# Mutating an antibody Fv against a PilT domain-containing protein

The antibody covered a mostly helical surface of a PilT domain-containing protein from Chromatiaceae. This surface was rich in alanine, leucine and methionine, with polar and charged side chains around it. All structures here were computed, so every effect on binding is a prediction rather than a measurement.

Target sequence: MNPPLKTLFDISVLVDALTNAEHPAPESSAALTLAATGHITGYVCAATIESLHDLLARTHGYPGASAKLSALRAMLEIAPVDAEVIDSAMGLGWRYFDDALIHECARVNGLDRVISLNAPDFDAATLPVLAPGELLRQVQAAAA

Starting Fv: VH: QVQLQESGPGLVKPSETLSLTCTVSGYSINFSDILNWIRQPFGKGLEWMGYIFGGGFTQFNPSLKNRVTISRDTSKNQFSLKLSSVTAADTAVYYCARNQVKKPKYYWGQGTTVTVSS VL: DIQMTQSPSSLSASVGDRVTITCRASQDIYNFLNWYQQKPGKAPKLLIYYASSLASGVPSRFSGSGSGTDYTFTISSLQPEDIATYFCQQYYAFRATFGGGTKLEIK

In silico complex, binder last:
């Protein structure tokens, strides 16, 4: 079998997966399940972790945020952010620096794709940027 | 090598809280563990009740309407189930089960019968 | 909440027969489906995960297939030790529901 593809999860997918337990189960949660079960190698950008903790703590308190990040860390690898990633992201000149940083974090670290709820905002992307449902269908098709 | 064993009272009175403990041996609970409670009423199918990750993240079956609490005590290598306001409908065999992130193998306890009766 | 409809509820077959059991989900579950075997008085044993992957140590006569909402479990040549109840289980988005089960008997 081919090795699992390396997929970087942006903050939009992670917030959706970790905070919408009270709604119909979102495709973001199912995408995270692919990482949890090893059908993809899931990554989160190192820069995303601080922002995610801040968001989760505001809505779930520090213990709730800590529990959710601990689960996430069990499922996902960390994609590091060094000077090369930052310089490359700044060089893109994109309207939204956060999107450029996520994209270049994936590209510089040799990852295969990005997953985001805001895929259209990555118009200048050189890597595939998928919505969660699109990722689910691609992994399902590859397993067939 | 990894073994799970349920323990707790076999008889619980209606309206009280059912409490069970699963003791894990042969392995120390860590943050990549997914620790489940599943029950099976006699002659019926299995019902997933919820889980706790080793790091404390929980998810519960919505049909149990906030009656379920799952917790862990890593110092005792245990995780626990509480089910509040029980009725005769909660009579079942209760299983604890463990899997790990990215591992397909599941370990199940032997099951323990809990009867809800006056 | 995702409902799983399993059929048939019971099945009799002869040793050597091909046995087929189906599960239908109330929505697309993207292959997040397990198959279990449960013998009387024992905990369930995982046979198949992610719709079609064989669990470690499980004989190759067991297989799973399907996609979307419709999934199939097959025993290619029934053996006497395969007498059990079989369950599907979906795990879409970290939530789980089980099918009603299929009791398999030998004629």
């Amino acid at each position: 079998m081919n090795p699992p593809l390396k997929t970087l999860f942006d903050i939009s997918v992670l917030v959706d997966a970790l905070t919408n337990a009270e709604h119909p189960a979102p495709e973001s949660s199912a995408a995270l399940t692919l990482a949890a079960t090893g059908h993809i190698t899931g990554y989160v950008c190192a820069a995303t972790i601080e922002s995610l903790h801040d968001l989760l703590a505001r809505t779930h308190g520090y213990p709730g945020a800590s529990a959710k990040l601990s689960a996430l860390r069990a499922m996902l690898e960390i994609a590091p952010v060094d000077a090369e990633v930052i310089d490359s992201a700044m060089g893109l000149g994109w309207r939204y620096f956060d999107d450029a940083l996520i994209h270049e974090c994936a590209r510089v670290n040799g990852l295969d794709r990005v997953i985001s709820l805001n895929a259209p905002d990555f118009d200048a992307a050189t890597l595939p940027v998928l919505a969660p449902g699109e990722l689910l269908r691609q992994v399902q098709a590859a397993a067939a | 090598q990894v073994q799970l064993q349920e323990s707790g009272p076999g008889l619980v009175k209606p309206s009280e809280t059912l409490s069970l403990t699963c003791t894990v041996s042969g392995y120390s609970i860590n943050f990549s563990d997914i620790l489940n409670w599943i029950r099976q009423p006699f002659g019926k199918g299995l019902e997933w009740m919820g889980y706790i990750f080793g790091g404390g993240f929980t998810q519960f079956n919505p049909s149990l309407k906030n009656r379920v609490t799952i917790s862990r005590d890593t110092s005792k290598n245990q995780f626990s189930l509480k089910l509040s306001s029980v009725t005769a409908a909660d009579t079942a065999v209760y299983y604890c089960a463990r899997n790990q992130v990215k591992k397909p193998k599941y370990y199940w306890g032997q099951g323990t019968t809990v009867t809800v009766s006056s | 909440d995702i409902q799983m409809t399993q059929s048939p509820s019971s099945l009799s077959a002869s040793v050597g027969d091909r046995v087929t059991i189906t599960c239908r989900a109330s929505q697309d579950i993207y292959n997040f489906l397990n198959w279990y075997q449960q013998k009387p008085g024992k905990a369930p044993k995982l046979l198949i995960y992610y719709a079609s992957s064989l669990a470690s140590g499980v004989p190759s006569r067991f297989s799973g297939s399907g996609s979307g909402t419709d999934y199939t479990f097959t025993i290619s040549s029934l053996q006497p030790e395969d007498i059990a109840t079989y369950f599907c289980q979906q795990y879409y988005a970290f939530r789980a529901t089980f099918g009603g089960g299929t009791k398999l008997e030998i004629k």

Residues are numbered sequentially along each chain, not by an antibody convention. Each trial was compared with the parent, the best design up to that point.

## Trial 1: light-chain N31S + F32L

In CDR-L1, Asn31 hydrogen-bonded to target Gln140, while Phe32 lay against target Ala30, Thr33, Leu34 and Leu136. Swapping in N31S + F32L was predicted to make the Fv a stronger binder, and this design became the parent.

Ser31 kept the hydrogen bond and added one through the backbone, whereas Leu32 only grazed the target. Light-chain Tyr30 reached target Arg137, Tyr49 reached His39, and Tyr50 bonded to the Gln140 backbone. The smaller side chains may have let their neighbours settle closer, though neither mutation was tested alone.

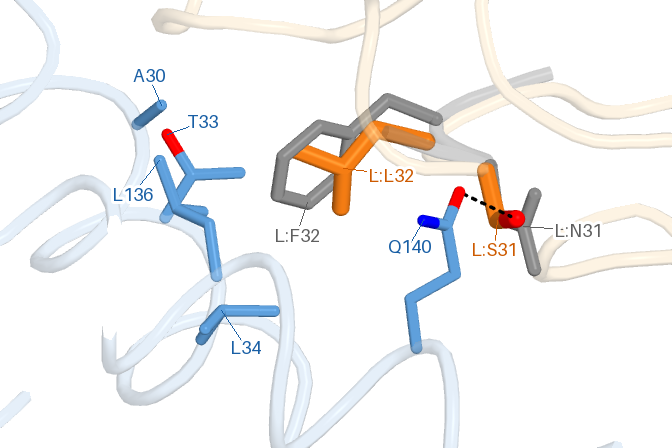
Light-chain N31S + F32L near target Ala30, Thr33, Leu34, Leu136 and Gln140, with old side chains gray, new ones orange and target residues blue. Each close-up shows one of several predicted models, with close polar atoms joined by dashes; the text goes by what most predictions agree on, which may be fewer bonds.

## Trial 2: heavy-chain F31P

Phe31 in CDR-H1 rested on target Ala74. The predicted binding call for F31P was essentially unchanged, and the parent was kept.

Proline merely brushed target Ser70 and Ala74, suggesting that the aromatic ring had contributed little.

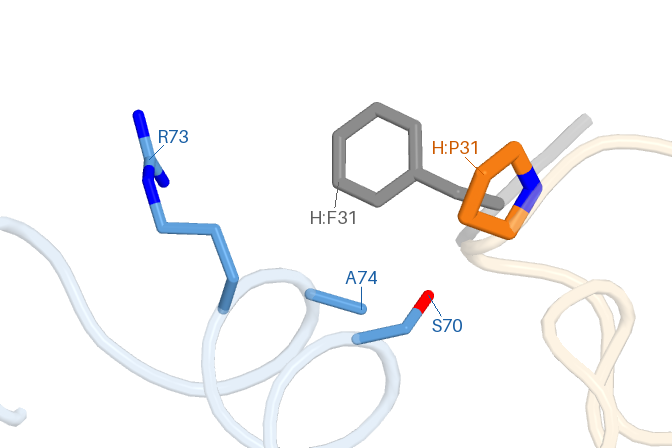
Heavy-chain F31P beside target Ser70, Arg73 and Ala74.

## Trial 3: heavy-chain F53W

Phe53 in CDR-H2 sat against target Ala71 and Met75. With F53W, predicted binding went up, and the mutation was carried forward.

Tryptophan touched the same residues, while heavy-chain Phe57 lost contact with target Ala67. The larger indole probably covered this nonpolar patch more fully.

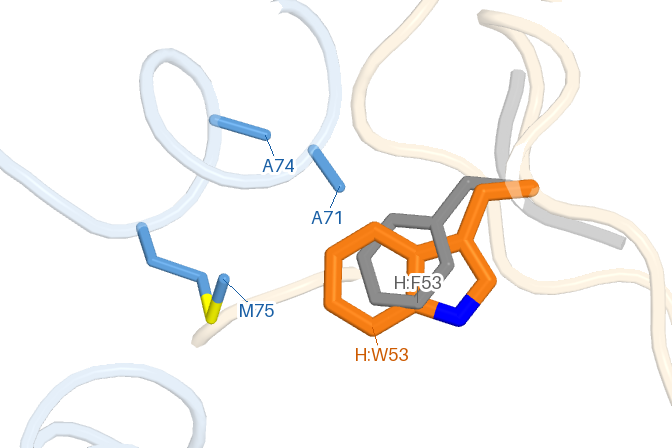
Heavy-chain F53W beside target Ala71, Ala74 and Met75.

## Trial 4: light-chain Y92R

Tyr92 in CDR-L3 lay against target Ala25 and Ala30, hydrogen-bonded to the Ala25 backbone, and made a backbone hydrogen bond to Thr33. Swapped into the parent, Y92R severely impaired modelled binding and was dropped.

Arginine preserved those hydrogen bonds but no longer packed against Ala25, and light-chain Tyr50 lost its bond to target Gln140. A flexible, charged chain was probably a poor substitute for a flat ring on these alanines.

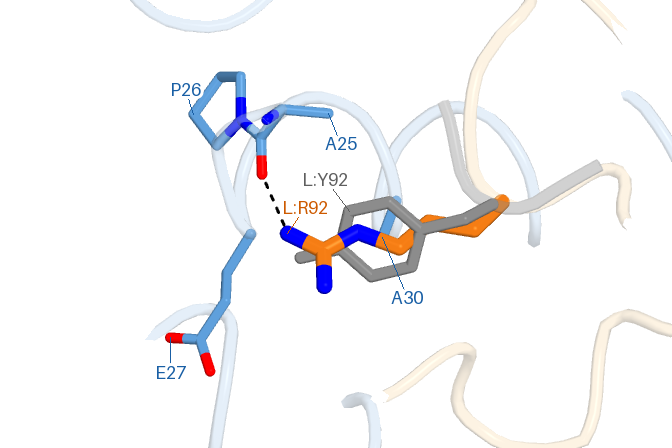
Light-chain Y92R near target Ala25, Pro26, Glu27 and Ala30.

## Trial 5: heavy-chain F31Y

This mutation added a hydroxyl to Phe31, which leaned on target Ala74. The F31Y change was predicted to be roughly neutral, so the parent stayed.

Tyrosine made the same contact, and its hydroxyl found no partner on the target. Heavy-chain Lys102 slipped off target Gly38 at no evident cost.

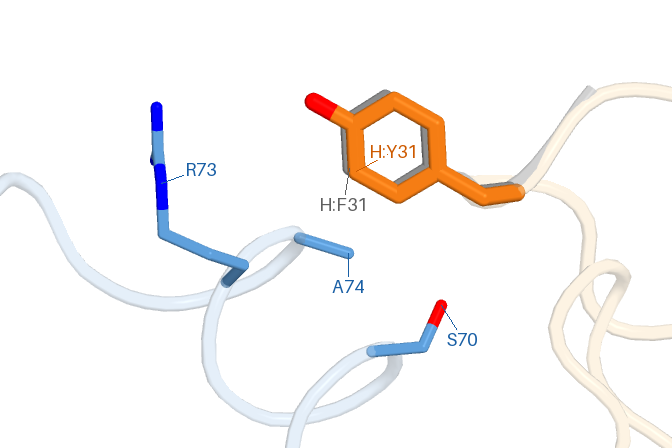
Heavy-chain F31Y beside target Ser70, Arg73 and Ala74.

## Trial 6: heavy-chain F57L + light-chain Y30V + Y92T

Heavy-chain Phe57 in CDR-H2 touched target Lys68 and Ala71. Light-chain Tyr30 hydrogen-bonded to target Glu27 and lay against Leu136 and Arg137, while Tyr92 held Ala25, Ala30 and Thr33. Swapping in all three mutations left a much weaker predicted binder, which was discarded.

Leu57 touched target Ala67 and Ala71. Val30 kept Leu136 and reached Gln140 but lost Glu27 and Arg137. Thr92 contacted Ser29 and Ala30 without the former hydrogen bonds. Removing both tyrosines was the likeliest cause, although the effects could not be separated.

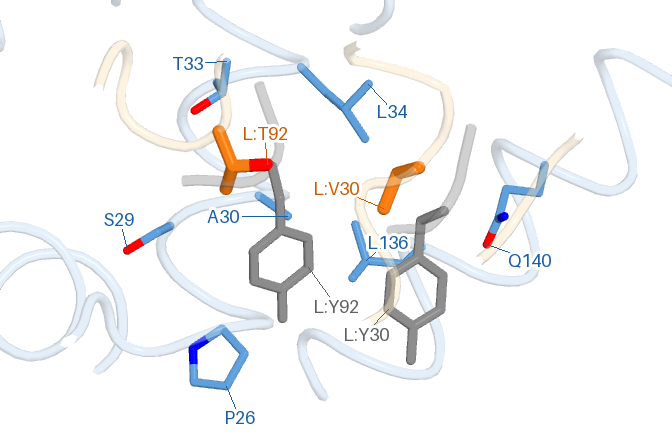
Light-chain Y30V + Y92T near target Ser29, Ala30, Thr33, Leu136 and Gln140.

## Trial 7: heavy-chain F57L + V101A + Y106E

Phe57 touched target Lys68 and Ala71. In CDR-H3, Val101 contacted target Ala36, Ala74 and Met75, and Tyr106 had no lasting target contact. The predicted binding call for this combination was an improvement, making it the new parent.

Leu57 spanned target Ala67, Lys68 and Ala71, Ala101 kept only Ala74, and Glu106 stayed off the target. Heavy-chain Trp53 gained Ala74, and light-chain framework residues Ser67 and Gly68 reached target Gln140. Reduced bulk may have let the Fv seat more closely, but no single mutation could be credited.

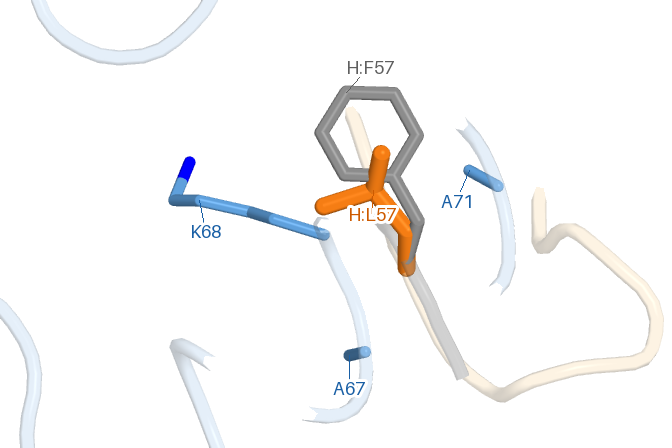
Heavy-chain F57L beside target Ala67, Lys68 and Ala71.

## Trial 8: heavy-chain F31P + K102R

Phe31 now touched target Arg73 and Ala74. Lys102 in CDR-H3 formed a salt bridge with target Glu77, shared a backbone hydrogen bond with Ala36, and lay against Gly38 and Met75. With F31P + K102R, predicted binding stayed about where it was, and the parent remained.

Proline again made only glancing contact. Arginine preserved the lysine's interactions and added a hydrogen bond to the target Ala74 backbone, so either positive side chain seemed suitable.

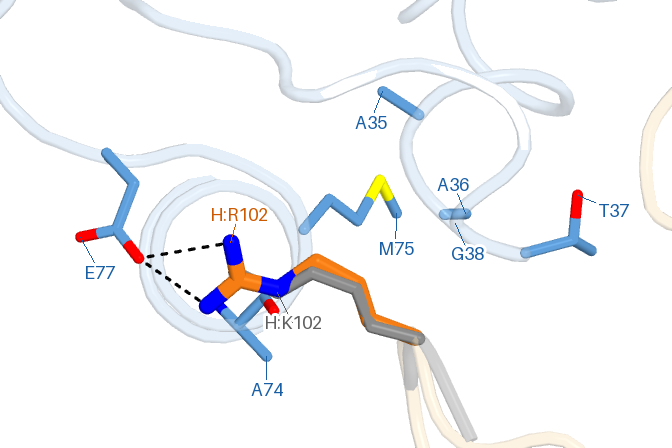
Heavy-chain K102R near target Ala36, Gly38, Ala74, Met75 and Glu77.

## Trial 9: heavy-chain G56L + K102M + light-chain Y49P

Heavy-chain Gly56 in CDR-H2 skimmed target Ala67, Lys102 paired with Glu77, and light-chain framework Tyr49 rested on target His39. Swapped into the parent, these mutations sharply reduced predicted binding and were not kept.

Leu56 contacted Ala67, but heavy-chain Leu57 lost Ala67 and Lys68, and Trp53 lost Ala71. Met102 retained only the backbone bond to Ala36, and Pro49 left the target. The missing salt bridge, crowding in CDR-H2 and a proline in the framework could each have contributed.

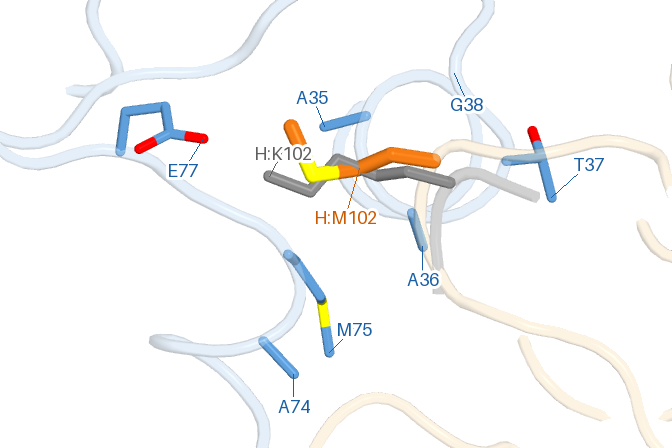
Heavy-chain K102M near target Ala36, Gly38, Met75 and Glu77.

## Trial 10: heavy-chain F31M + light-chain Y91F + A93G

Heavy-chain Phe31 touched target Arg73 and Ala74. In CDR-L3, Tyr91 lay against target Thr33 and Thr37 and hydrogen-bonded to His39, while Ala93 touched Ser29. The combined change was predicted to hurt binding, so the parent stood.

Met31 and Gly93 made only faint contacts. Phe91 kept Thr33 but lost Thr37 and the His39 bond, and light-chain Tyr92 lost its backbone bond to Thr33. Since heavy-chain position 31 had been tolerant, suspicion fell on CDR-L3.

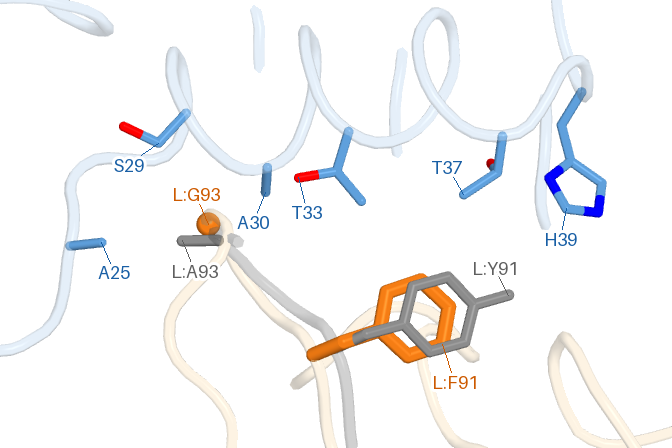
Light-chain Y91F + A93G near target Ser29, Thr33, Thr37 and His39.

## Trial 11: light-chain A93G

This trial removed only the Ala93 methyl group, which touched target Ser29. Swapping in A93G left an about equally good predicted binder, and the parent was retained.

Glycine gave up Ser29 but made a backbone hydrogen bond to target Thr33. Its tolerance here pointed to the Tyr91 hydroxyl as the probable loss in trial 10.

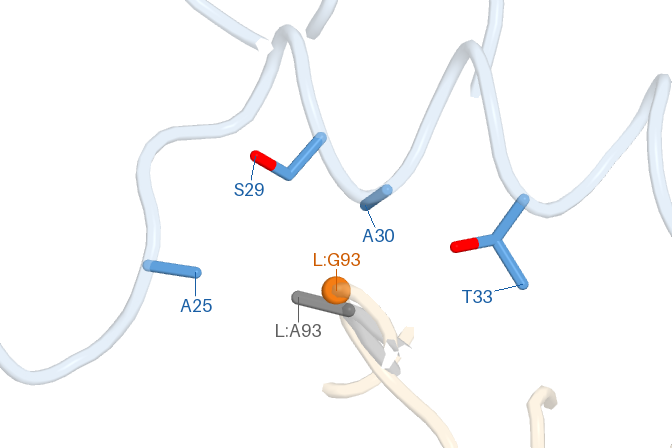
Light-chain A93G near target Ala25, Ser29, Ala30 and Thr33.

## Trial 12: light-chain L32G

Leu32 lightly touched target Ala30, Thr33, Leu34 and His39. The predicted binding call for L32G was greatly weakened, and the mutation was rejected.

Glycine had no lasting target contact. Light-chain Tyr91 lost its bond to His39, and heavy-chain Leu57 lost target Lys68. Leucine had probably filled space and braced its neighbours, a role that its light contacts understated.

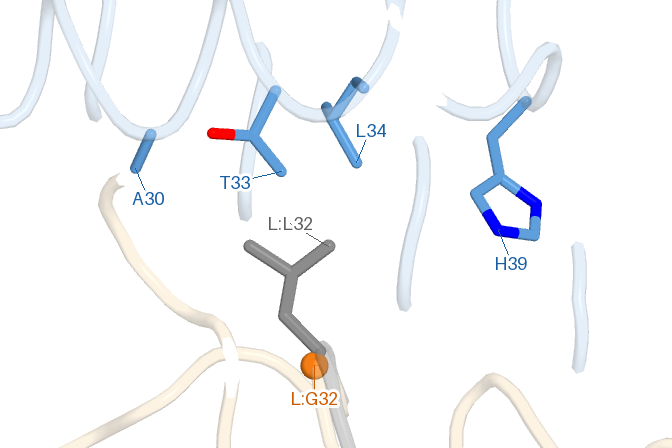
Light-chain L32G near target Ala30, Thr33, Leu34 and His39.

## Trial 13: light-chain L32I + Y50D

Leu32 grazed the surface around target Thr33. Tyr50 in CDR-L2 lay against target Leu34, His39, Val139 and Ala143 and bonded to the Gln140 backbone. With L32I + Y50D, predicted binding fell steeply, and the parent stayed.

Ile32 packed against Thr33 and Leu34. Asp50 hydrogen-bonded to His39 but gave up the tyrosine's other partners, and light-chain Ser31 lost Gln140 entirely. A short carboxylate probably could not cover this largely nonpolar patch, though isoleucine's branching may also have mattered.

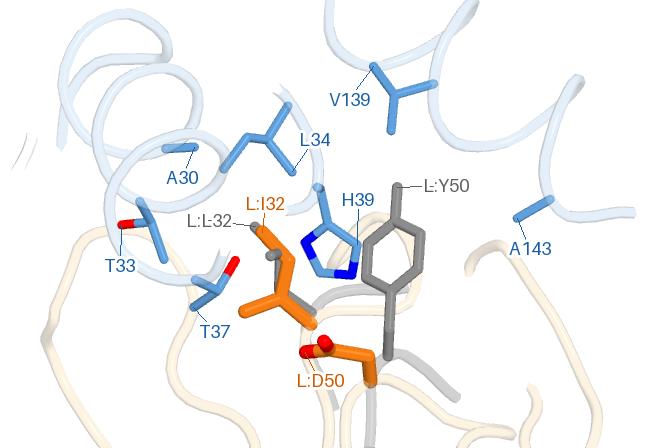
Light-chain L32I + Y50D near target Thr33, Leu34, His39, Val139 and Ala143.

## Trial 14: heavy-chain L57M + light-chain Y91S

Heavy-chain Leu57 covered target Ala67, Lys68 and Ala71, while light-chain Tyr91 engaged target Thr33, Thr37 and His39. Swapped into the parent, the pair impaired computed binding and was set aside.

Methionine kept leucine's partners, but Ser91 hardly reached Thr33. The rest of CDR-L3 loosened too: Tyr92 lost its bond to target Thr33, Ala93 lost Ser29, and Phe94 lost target Leu32. This again implicated the loss of Tyr91.

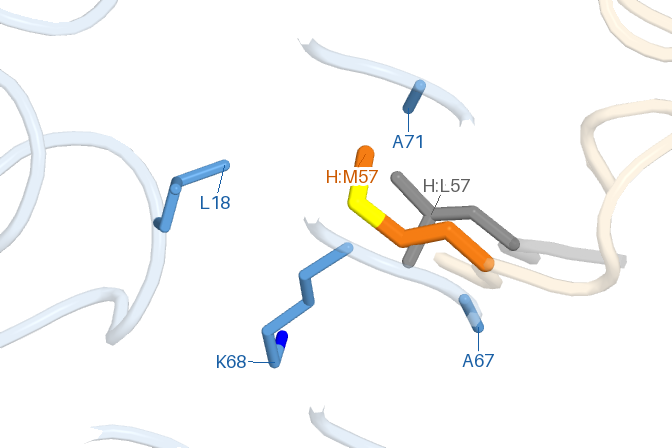
Heavy-chain L57M near target Leu18, Ala67, Lys68 and Ala71.

## Trial 15: heavy-chain L57F + light-chain Y49F + A93F

Heavy-chain Leu57 lay on target Ala67, Lys68 and Ala71. Light-chain Tyr49 touched target His39, and Ala93 touched Ser29. The change to three phenylalanines was predicted to hurt binding and was not adopted.

Phe57 kept the same partners, Phe49 only brushed His39, and Phe93 reached target Leu18, Leu32 and Met75. Meanwhile, light-chain Tyr30 lost target Arg137, and Ser31 lost part of its hold on Gln140. The added bulk may have shifted the light chain, but the contacts did not identify a single cause.

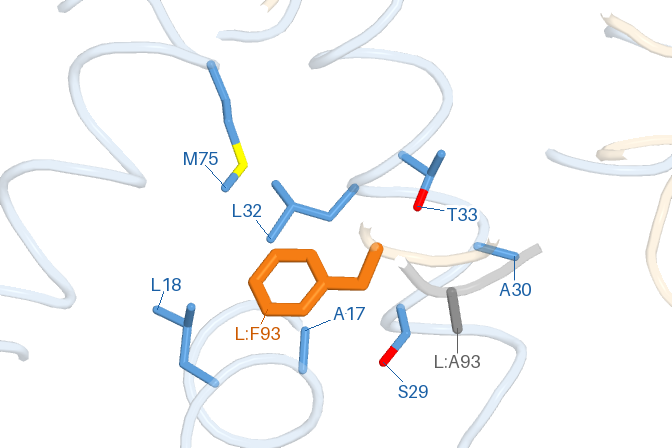
Light-chain A93F near target Leu18, Ser29, Leu32, Thr33 and Met75.

## What this target wants from a binder

The best design came from trial 7 and carried heavy-chain F53W + F57L + V101A + Y106E and light-chain N31S + F32L. It was predicted to bind far better than the starting Fv, with a confidently modelled interface.

Final Fv: VH: QVQLQESGPGLVKPSETLSLTCTVSGYSINFSDILNWIRQPFGKGLEWMGYIWGGGLTQFNPSLKNRVTISRDTSKNQFSLKLSSVTAADTAVYYCARNQAKKPKEYWGQGTTVTVSS VL: DIQMTQSPSSLSASVGDRVTITCRASQDIYSLLNWYQQKPGKAPKLLIYYASSLASGVPSRFSGSGSGTDYTFTISSLQPEDIATYFCQQYYAFRATFGGGTKLEIK

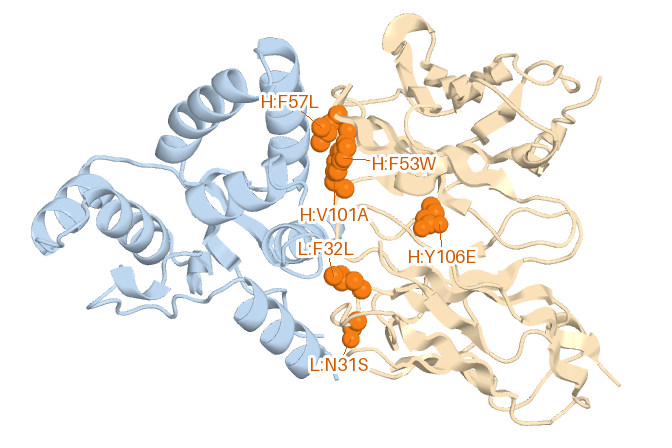
The final complex, with the target pale blue, the binder pale orange and side chains that differ from the start shown as orange spheres.

On the light chain, the predictions favored tyrosines, which combine broad packing with hydrogen bonding. Tyr92 at target Ala25 and Ala30 had the most direct support. Evidence from combined mutations also favored Tyr91 at Thr33 and His39, Tyr50 across Leu34, Val139 and Ala143, and Tyr30 at Glu27 and Leu136. Ser31 and Leu32 worked as a pair, with the serine holding target Gln140. Phe94 covered target Leu32, Thr33, Ala36 and Met75 but was never varied.

On the heavy chain, the predictions favored Trp53 over target Ala71, Ala74 and Met75, and lysine or arginine at position 102 facing Glu77. Leu57 and Ala101 helped only as part of a tested group with Glu106, while position 31 accepted different side chains.

The predictions argued against replacing the interface tyrosines or emptying light-chain position 32. Less certainly, they disfavored removing the charge at heavy-chain position 102 and adding bulk at heavy-chain position 56 or light-chain position 93.